# Shaping a minibinder against a mycobacterial acyl carrier protein

The starting design is a helical, 93-residue minibinder that lays its first helix against an acyl carrier protein from Mycobacteriaceae.

Target sequence: MPSSPSTVSTTLLSILRDDLNIDLTRVTPDARLVDDVGLDSVAFAVGMVAIEERLGVALSEEELLTCDTVGELEAAIAAKYRDE

Starting design: MNDFVKNIMIRLIRIARMLFLYYTIEAKKKKDSDDKKDDLREARDELEDLYDEAADERREAEDNGEDDLVEYYENLLDEIENLIDTVDELLNQ

Binder Met9 and Ile13 cover target Phe44 and Leu65, while binder Ala16, Phe20 and Leu21 lie along target Val42, Val46 and Val49. Binder Arg14 and Arg17 form salt bridges with target Glu61 and Glu52, respectively. From helix 3, binder Glu79 reaches target Asp40 and Ser41.

All structures here are computer models, and all binding effects are predicted from them rather than measured.

## The middle of helix 1

Step 1 makes Ile13→Thr, Phe20→Tyr and Glu79→Gln in the binder. Ile13 touches target Ser41, Phe44, Ala45, Glu61 and Leu65; Phe20 covers target Val46 and Val49; Glu79 hydrogen-bonds to target Ser41, beside Asp40. How is this variant predicted to fare against the start?

Result: Far better, and it becomes the working design. Gln79 keeps the hydrogen bonds without placing a negative charge beside target Asp40, which plausibly helps. Thr13 retains target Phe44, Ala45 and Glu61, and Tyr20 retains both valines. Binder Arg17 gains a salt bridge to target Glu61, and binder Tyr72 a hydrogen bond to target Asp35. No single mutation can take the credit.

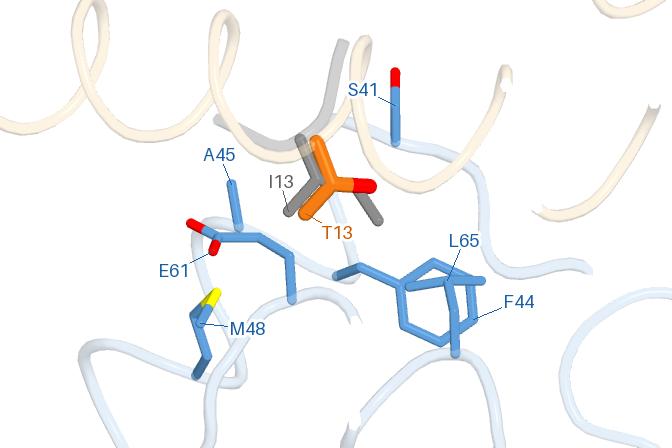
Ile13→Thr near target Phe44, Ala45 and Glu61, with the old side chain gray, the new one orange and target residues blue. The close-ups each come from a single predicted structure, whose polar contacts are dashed; a bond that most other predictions lack is treated as absent in the text.

Step 2 combines Thr13→Glu, Arg14→Val, Arg17→Ala and Glu26→Asp. The first three positions all meet target Glu61, while Glu26 has no lasting contact. True or false: the variant is predicted to bind less tightly than the working design?

Result: True, far less tightly, and it cannot be placed reliably on the target. Removing two arginines and adding an acid probably turns attraction to this acidic patch into repulsion.

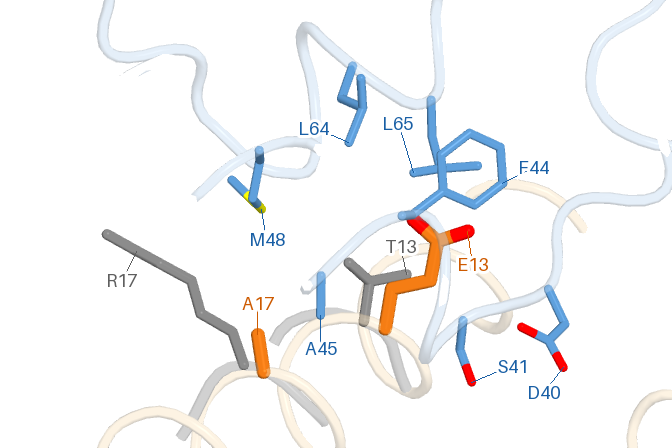
Thr13→Glu and Arg17→Ala, overlaid on the earlier pose, near target Phe44, Ala45 and Met48.

Step 3 tries Met1→Leu, Ile10→Met, Arg14→His and Tyr20→Arg. Met1 grazes target Leu65, and Ile10 rests against target Glu61, Glu62 and Leu65. Arg14 supplies a salt bridge, and Tyr20 covers two target valines. Is this a stronger predicted binder than the working design?

Result: No, far weaker, with no dependable pose. Histidine, being mostly neutral, probably loses the bridge, and arginine seems a poor cover for valines.

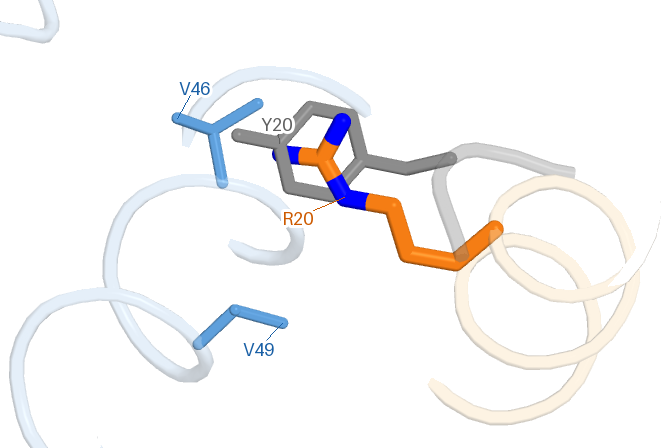
Tyr20→Arg, overlaid on the earlier pose, beside target Val46 and Val49.

Step 4 introduces Lys6→His, Arg14→Gly and Tyr20→Asp, at positions touching target Leu65, Glu61 and the valine pair, respectively. Is modelled binding tightened or loosened?

Result: Greatly loosened, by the look of it, and the placement is uncertain. Glycine cannot form the salt bridge and may destabilize helix 1, while aspartate would bring charge to a nonpolar surface.

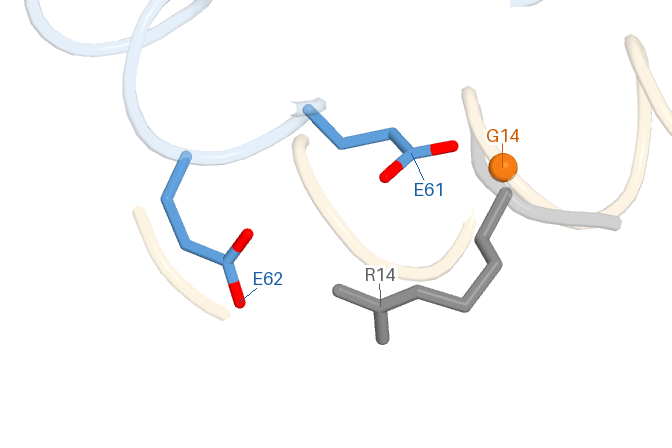
Arg14→Gly, overlaid on the earlier pose, beside target Glu61 and Glu62.

Step 5 makes Met9→Leu, Ile10→Met, Ser33→Pro and Asp88→Met. Met9 touches target Asp40, Phe44 and Leu65, sharing the last with Ile10. Ser33 in a loop and Asp88 in helix 3 lack steady contacts. What is the call: keep, cut or indifferent?

Result: Cut; predicted binding worsens sharply, and no clear pose emerges. Positions 9 and 10 stay hydrophobic, so shape may matter there, though the other mutations could instead disturb the fold.

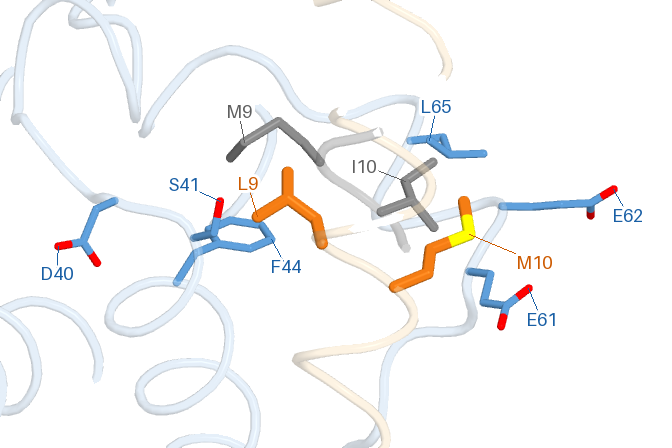
Ile10→Met and Met9→Leu near target Phe44, Glu61 and Leu65.

## Along the target helix from Ser41 to Val49

Step 6 combines Ala16→Ser, Arg17→Met, Leu21→Ile and Gln79→Ala. Ala16 touches target Val42, and Leu21 touches target Val49. Arg17 lies against target Met48 and bridges to Glu52 and Glu61, while Gln79 bonds to target Ser41. How should this variant fare against the working design?

Result: It is predicted to fare far worse. Ser16 gains a hydrogen bond to target Ser41, and Met17 contacts target Ala45, Met48 and Val49. However, both bridges vanish, positions 21 and 79 disengage, and binder Tyr72 loses its bond. The new contacts apparently cannot repay those losses.

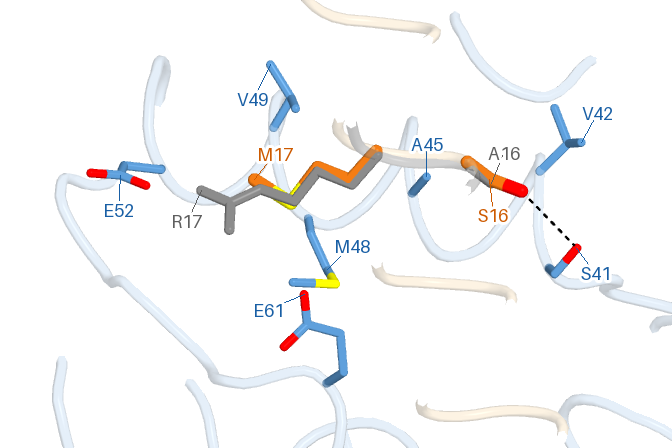
Arg17→Met and Ala16→Ser near target Ser41, Met48, Glu52 and Glu61.

Step 7 tries Met1→Arg, Lys6→Arg, Ile10→Glu and Leu21→Ile. The first three positions border target Leu65, and the fourth meets target Val49. True or false: the variant is expected to bind less tightly than the working design?

Result: True, by a wide margin, and its pose is unresolved. A likely culprit is Glu10, which would face target Glu61 and Glu62.

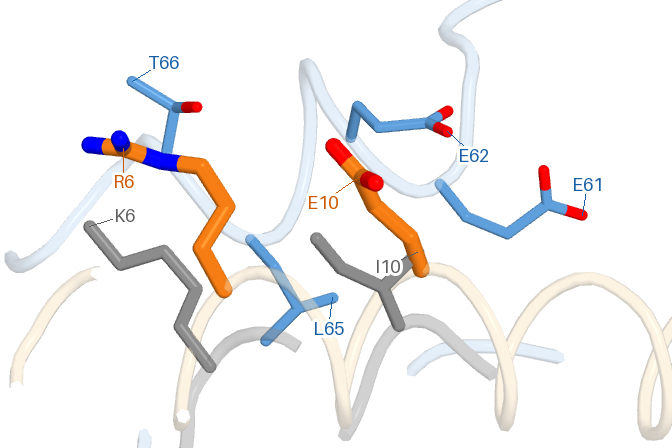
Ile10→Glu and Lys6→Arg, overlaid on the earlier pose, near target Glu61, Glu62 and Leu65.

Step 8 makes Met1→Ser, Leu12→Ala, Thr13→Glu and Tyr20→Trp. Met1 and Leu12 only brush target Leu65 and Ser41, respectively. Thr13 sits against target Phe44, Ala45 and Glu61, and Tyr20 against the valine pair. Is the variant a stronger predicted binder?

Result: No, much weaker, without a trustworthy pose. As in step 2, glutamate at 13 would be partly buried beside target Glu61. Tryptophan's bulk may add to the cost.

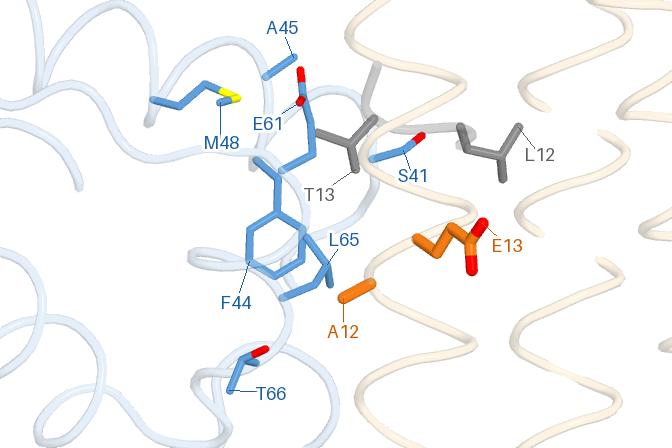
Thr13→Glu and Leu12→Ala, overlaid on the earlier pose, near target Ser41, Phe44 and Glu61.

Step 9 introduces Met1→Ala, Thr13→Ile and Leu21→Tyr. Met1 skims target Leu65, Thr13 faces target Phe44, Ala45 and Glu61, and Leu21 meets target Val49. Does predicted binding tighten or loosen?

Result: It appears to loosen. Ile13 regains target Ser41 and Leu65, Tyr21 keeps target Val49, and Ala1 makes no steady contact. Broader contact is therefore no guarantee of improvement. Threonine may suit this partly polar spot better, but its effect is not isolated.

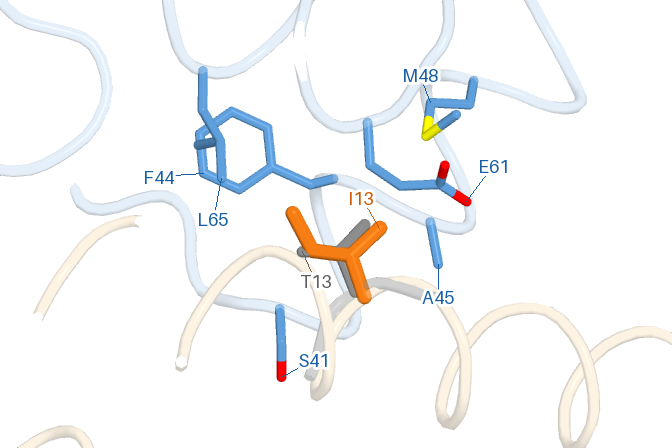
Thr13→Ile among target Ser41, Phe44, Ala45, Glu61 and Leu65.

## The acidic borders of the site

Step 10 combines Lys6→Phe, Tyr20→Phe and Gln79→Arg. Lys6 touches target Leu65, Tyr20 covers the valine pair, and Gln79 engages target Asp40 and Ser41. Keep, cut or indifferent?

Result: Cut; computed binding is far worse, and the binder finds no convincing placement. Arginine might seem a natural partner for target Asp40, but it may be too long to reproduce glutamine's hydrogen bonds. Losing the charge of Lys6 could also matter.

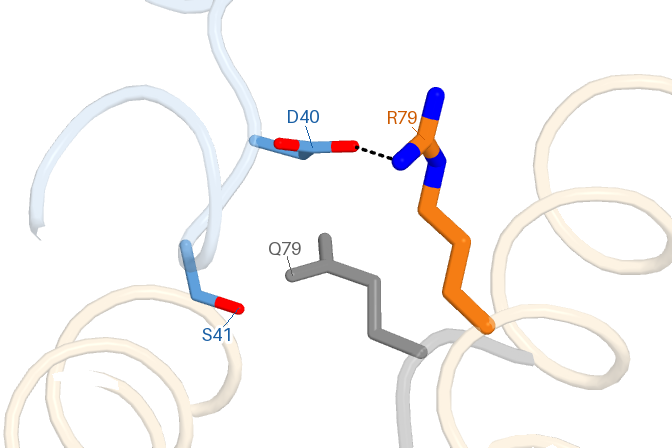
Gln79→Arg beside target Asp40 and Ser41.

Step 11 tries Leu12→Glu, Arg14→Asp, Arg17→Gln and Tyr20→Ile. Leu12 grazes target Ser41, the arginines between them bridge target Glu52 and Glu61, and Tyr20 covers the valines. How does the variant compare with the working design?

Result: It fares far worse in the prediction, with no settled pose. Helix 1 loses two positive charges and gains two negative ones, which this acidic surface probably repels.

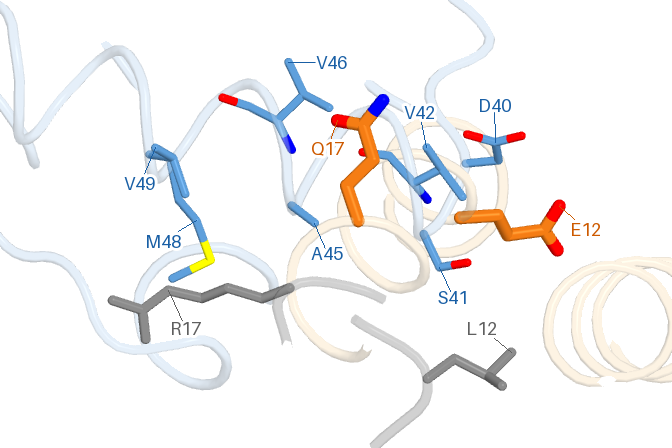
Arg17→Gln and Leu12→Glu, overlaid on the earlier pose, near target Asp40, Ser41 and Met48.

Step 12 makes Met9→Leu, Arg17→Glu, Leu21→Asn and Gln79→Phe. Met9 and Leu21 cover target Phe44 and Val49, respectively, while Arg17 provides salt bridges and Gln79 hydrogen bonds. True or false: predicted binding is weaker than the working design's?

Result: True, far weaker, and the new contacts cannot be read reliably. Plausible causes are the charge reversal near target Glu52 and Glu61, and a phenyl ring that cannot replace the bonds to target Ser41.

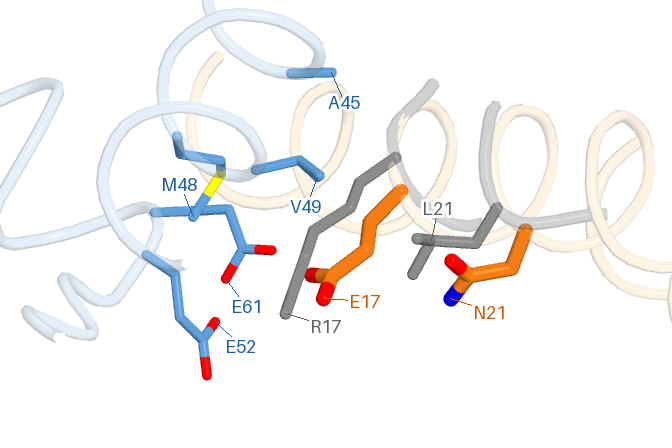
Arg17→Glu and Leu21→Asn, overlaid on the earlier pose, near target Val49, Glu52 and Glu61.

Step 13 introduces Ile10→His, Arg17→Phe and Glu26→His. Ile10 lies against target Glu61, Glu62 and Leu65, Arg17 bridges two target acids, and Glu26 has no steady partner. Is this expected to be a stronger binder?

Result: No, a much weaker one, with an uncertain pose. Phenylalanine cannot form salt bridges, and histidine probably fits target Leu65 less well than isoleucine does.

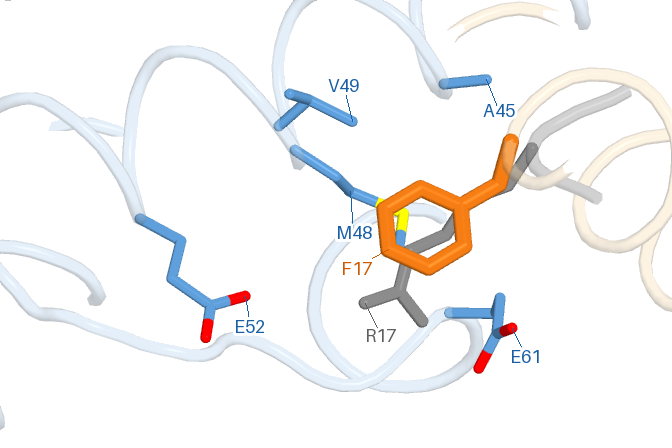
Arg17→Phe near target Met48, Glu52 and Glu61.

## Helix 3 and the target's Asp35 to Ser41 stretch

Step 14 combines Lys6→Leu, Leu21→Tyr and Gln79→Glu, at positions touching target Leu65, Val49 and the Asp40–Ser41 pair, respectively. Is modelled binding tightened or loosened?

Result: Loosened, it seems. Leu6 keeps target Leu65, but Tyr21 loses steady contact. Glu79 preserves the hydrogen bonds while returning a negative charge to the side of target Asp40. Repulsion there would agree with step 1, although the other mutations may contribute.

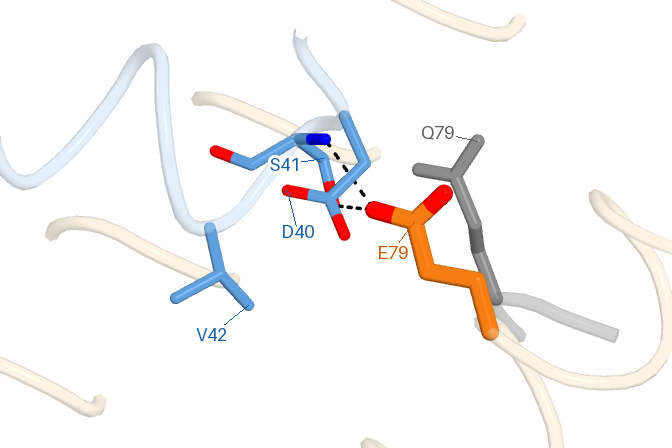
Gln79→Glu beside target Asp40, Ser41 and Val42.

Step 15 tries Thr13→Arg, Tyr20→Arg, Glu26→Asp and Tyr72→His. Thr13 faces target Phe44, Ala45 and Glu61, and Tyr20 covers the valines. Glu26 lacks a partner, and Tyr72 hydrogen-bonds to target Asp35. Keep, cut or indifferent?

Result: Cut; predicted binding falls steeply, leaving no reliable pose. Arginine is probably too large for position 13 and too polar for 20, so even an acidic target need not welcome extra positive charge.

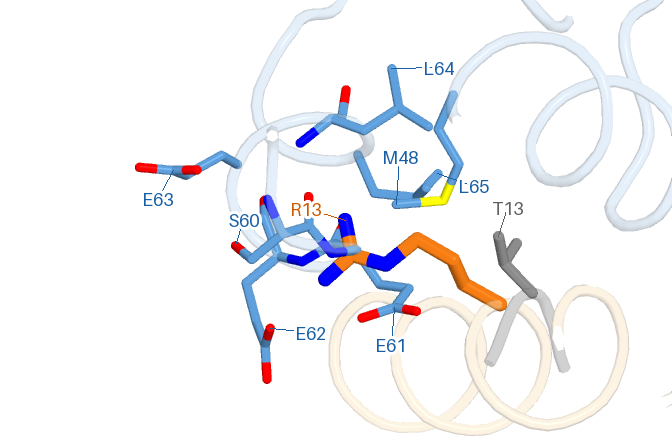
Thr13→Arg, overlaid on the earlier pose, near target Met48, Glu61 and Leu65.

Step 16 makes Asp56→Ala in helix 2, with Asp68→Ala, Tyr72→Ser and Val87→Thr in helix 3. Only Tyr72 has a steady contact, its bond to target Asp35. How is the variant predicted to fare against the working design?

Result: Better, and all four mutations are carried forward. None of the new residues steadily touches the target, so the Asp35 bond is lost, while binder Lys6 gains a hydrogen bond to target Thr66. The contacts do not readily explain the gain. Removing two acids may ease long-range repulsion, and alanine may stabilize the helices.

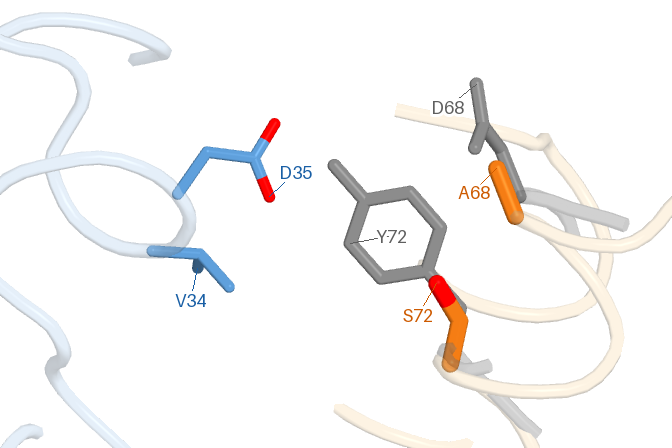
Tyr72→Ser and Asp68→Ala, with target Val34 and Asp35.

## The whole interface

The best design comes from step 16 and is predicted to bind far better than the start. It carries Ile13→Thr, Phe20→Tyr, Asp56→Ala, Asp68→Ala, Tyr72→Ser, Glu79→Gln and Val87→Thr.

Final design: MNDFVKNIMIRLTRIARMLYLYYTIEAKKKKDSDDKKDDLREARDELEDLYDEAAAERREAEDNGEDALVESYENLLDQIENLIDTTDELLNQ

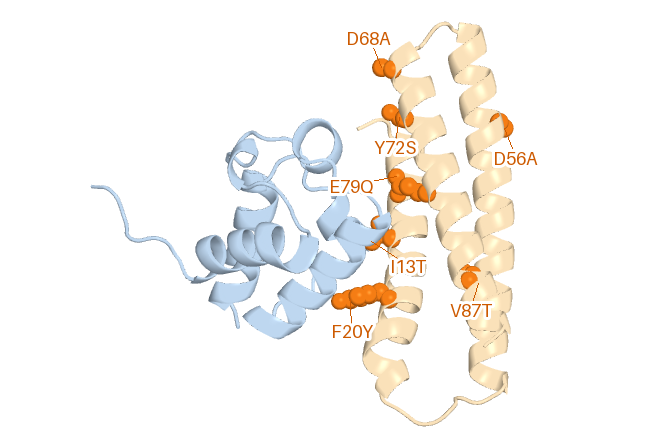
The final complex, with the target pale blue, the binder pale orange and side chains that differ from the start as orange spheres.

Because the mutations come in groups, preferences at single positions are inferences. The predictions favor a helix that covers the target's nonpolar strip: binder Met9 and Ile10 around target Leu65, a compact Thr13 against target Phe44 and Ala45, and binder Ala16, Tyr20 and Leu21 along the target's valines.

At the borders, they favor binder Arg14 paired with target Glu61, Lys6 reaching target Thr66, and a neutral Gln79 bonding to the backbone and side chain of target Ser41. Every variant that replaces binder Arg17 also does far worse, although the final model shows it only resting on target Met48, without its earlier salt bridges.

The predictions disfavor acids at binder positions 10, 13, 14, 17 and 79, charged side chains over the target's valines, a bulky residue at 13, and giving up either arginine or the hydrogen bonds at 79.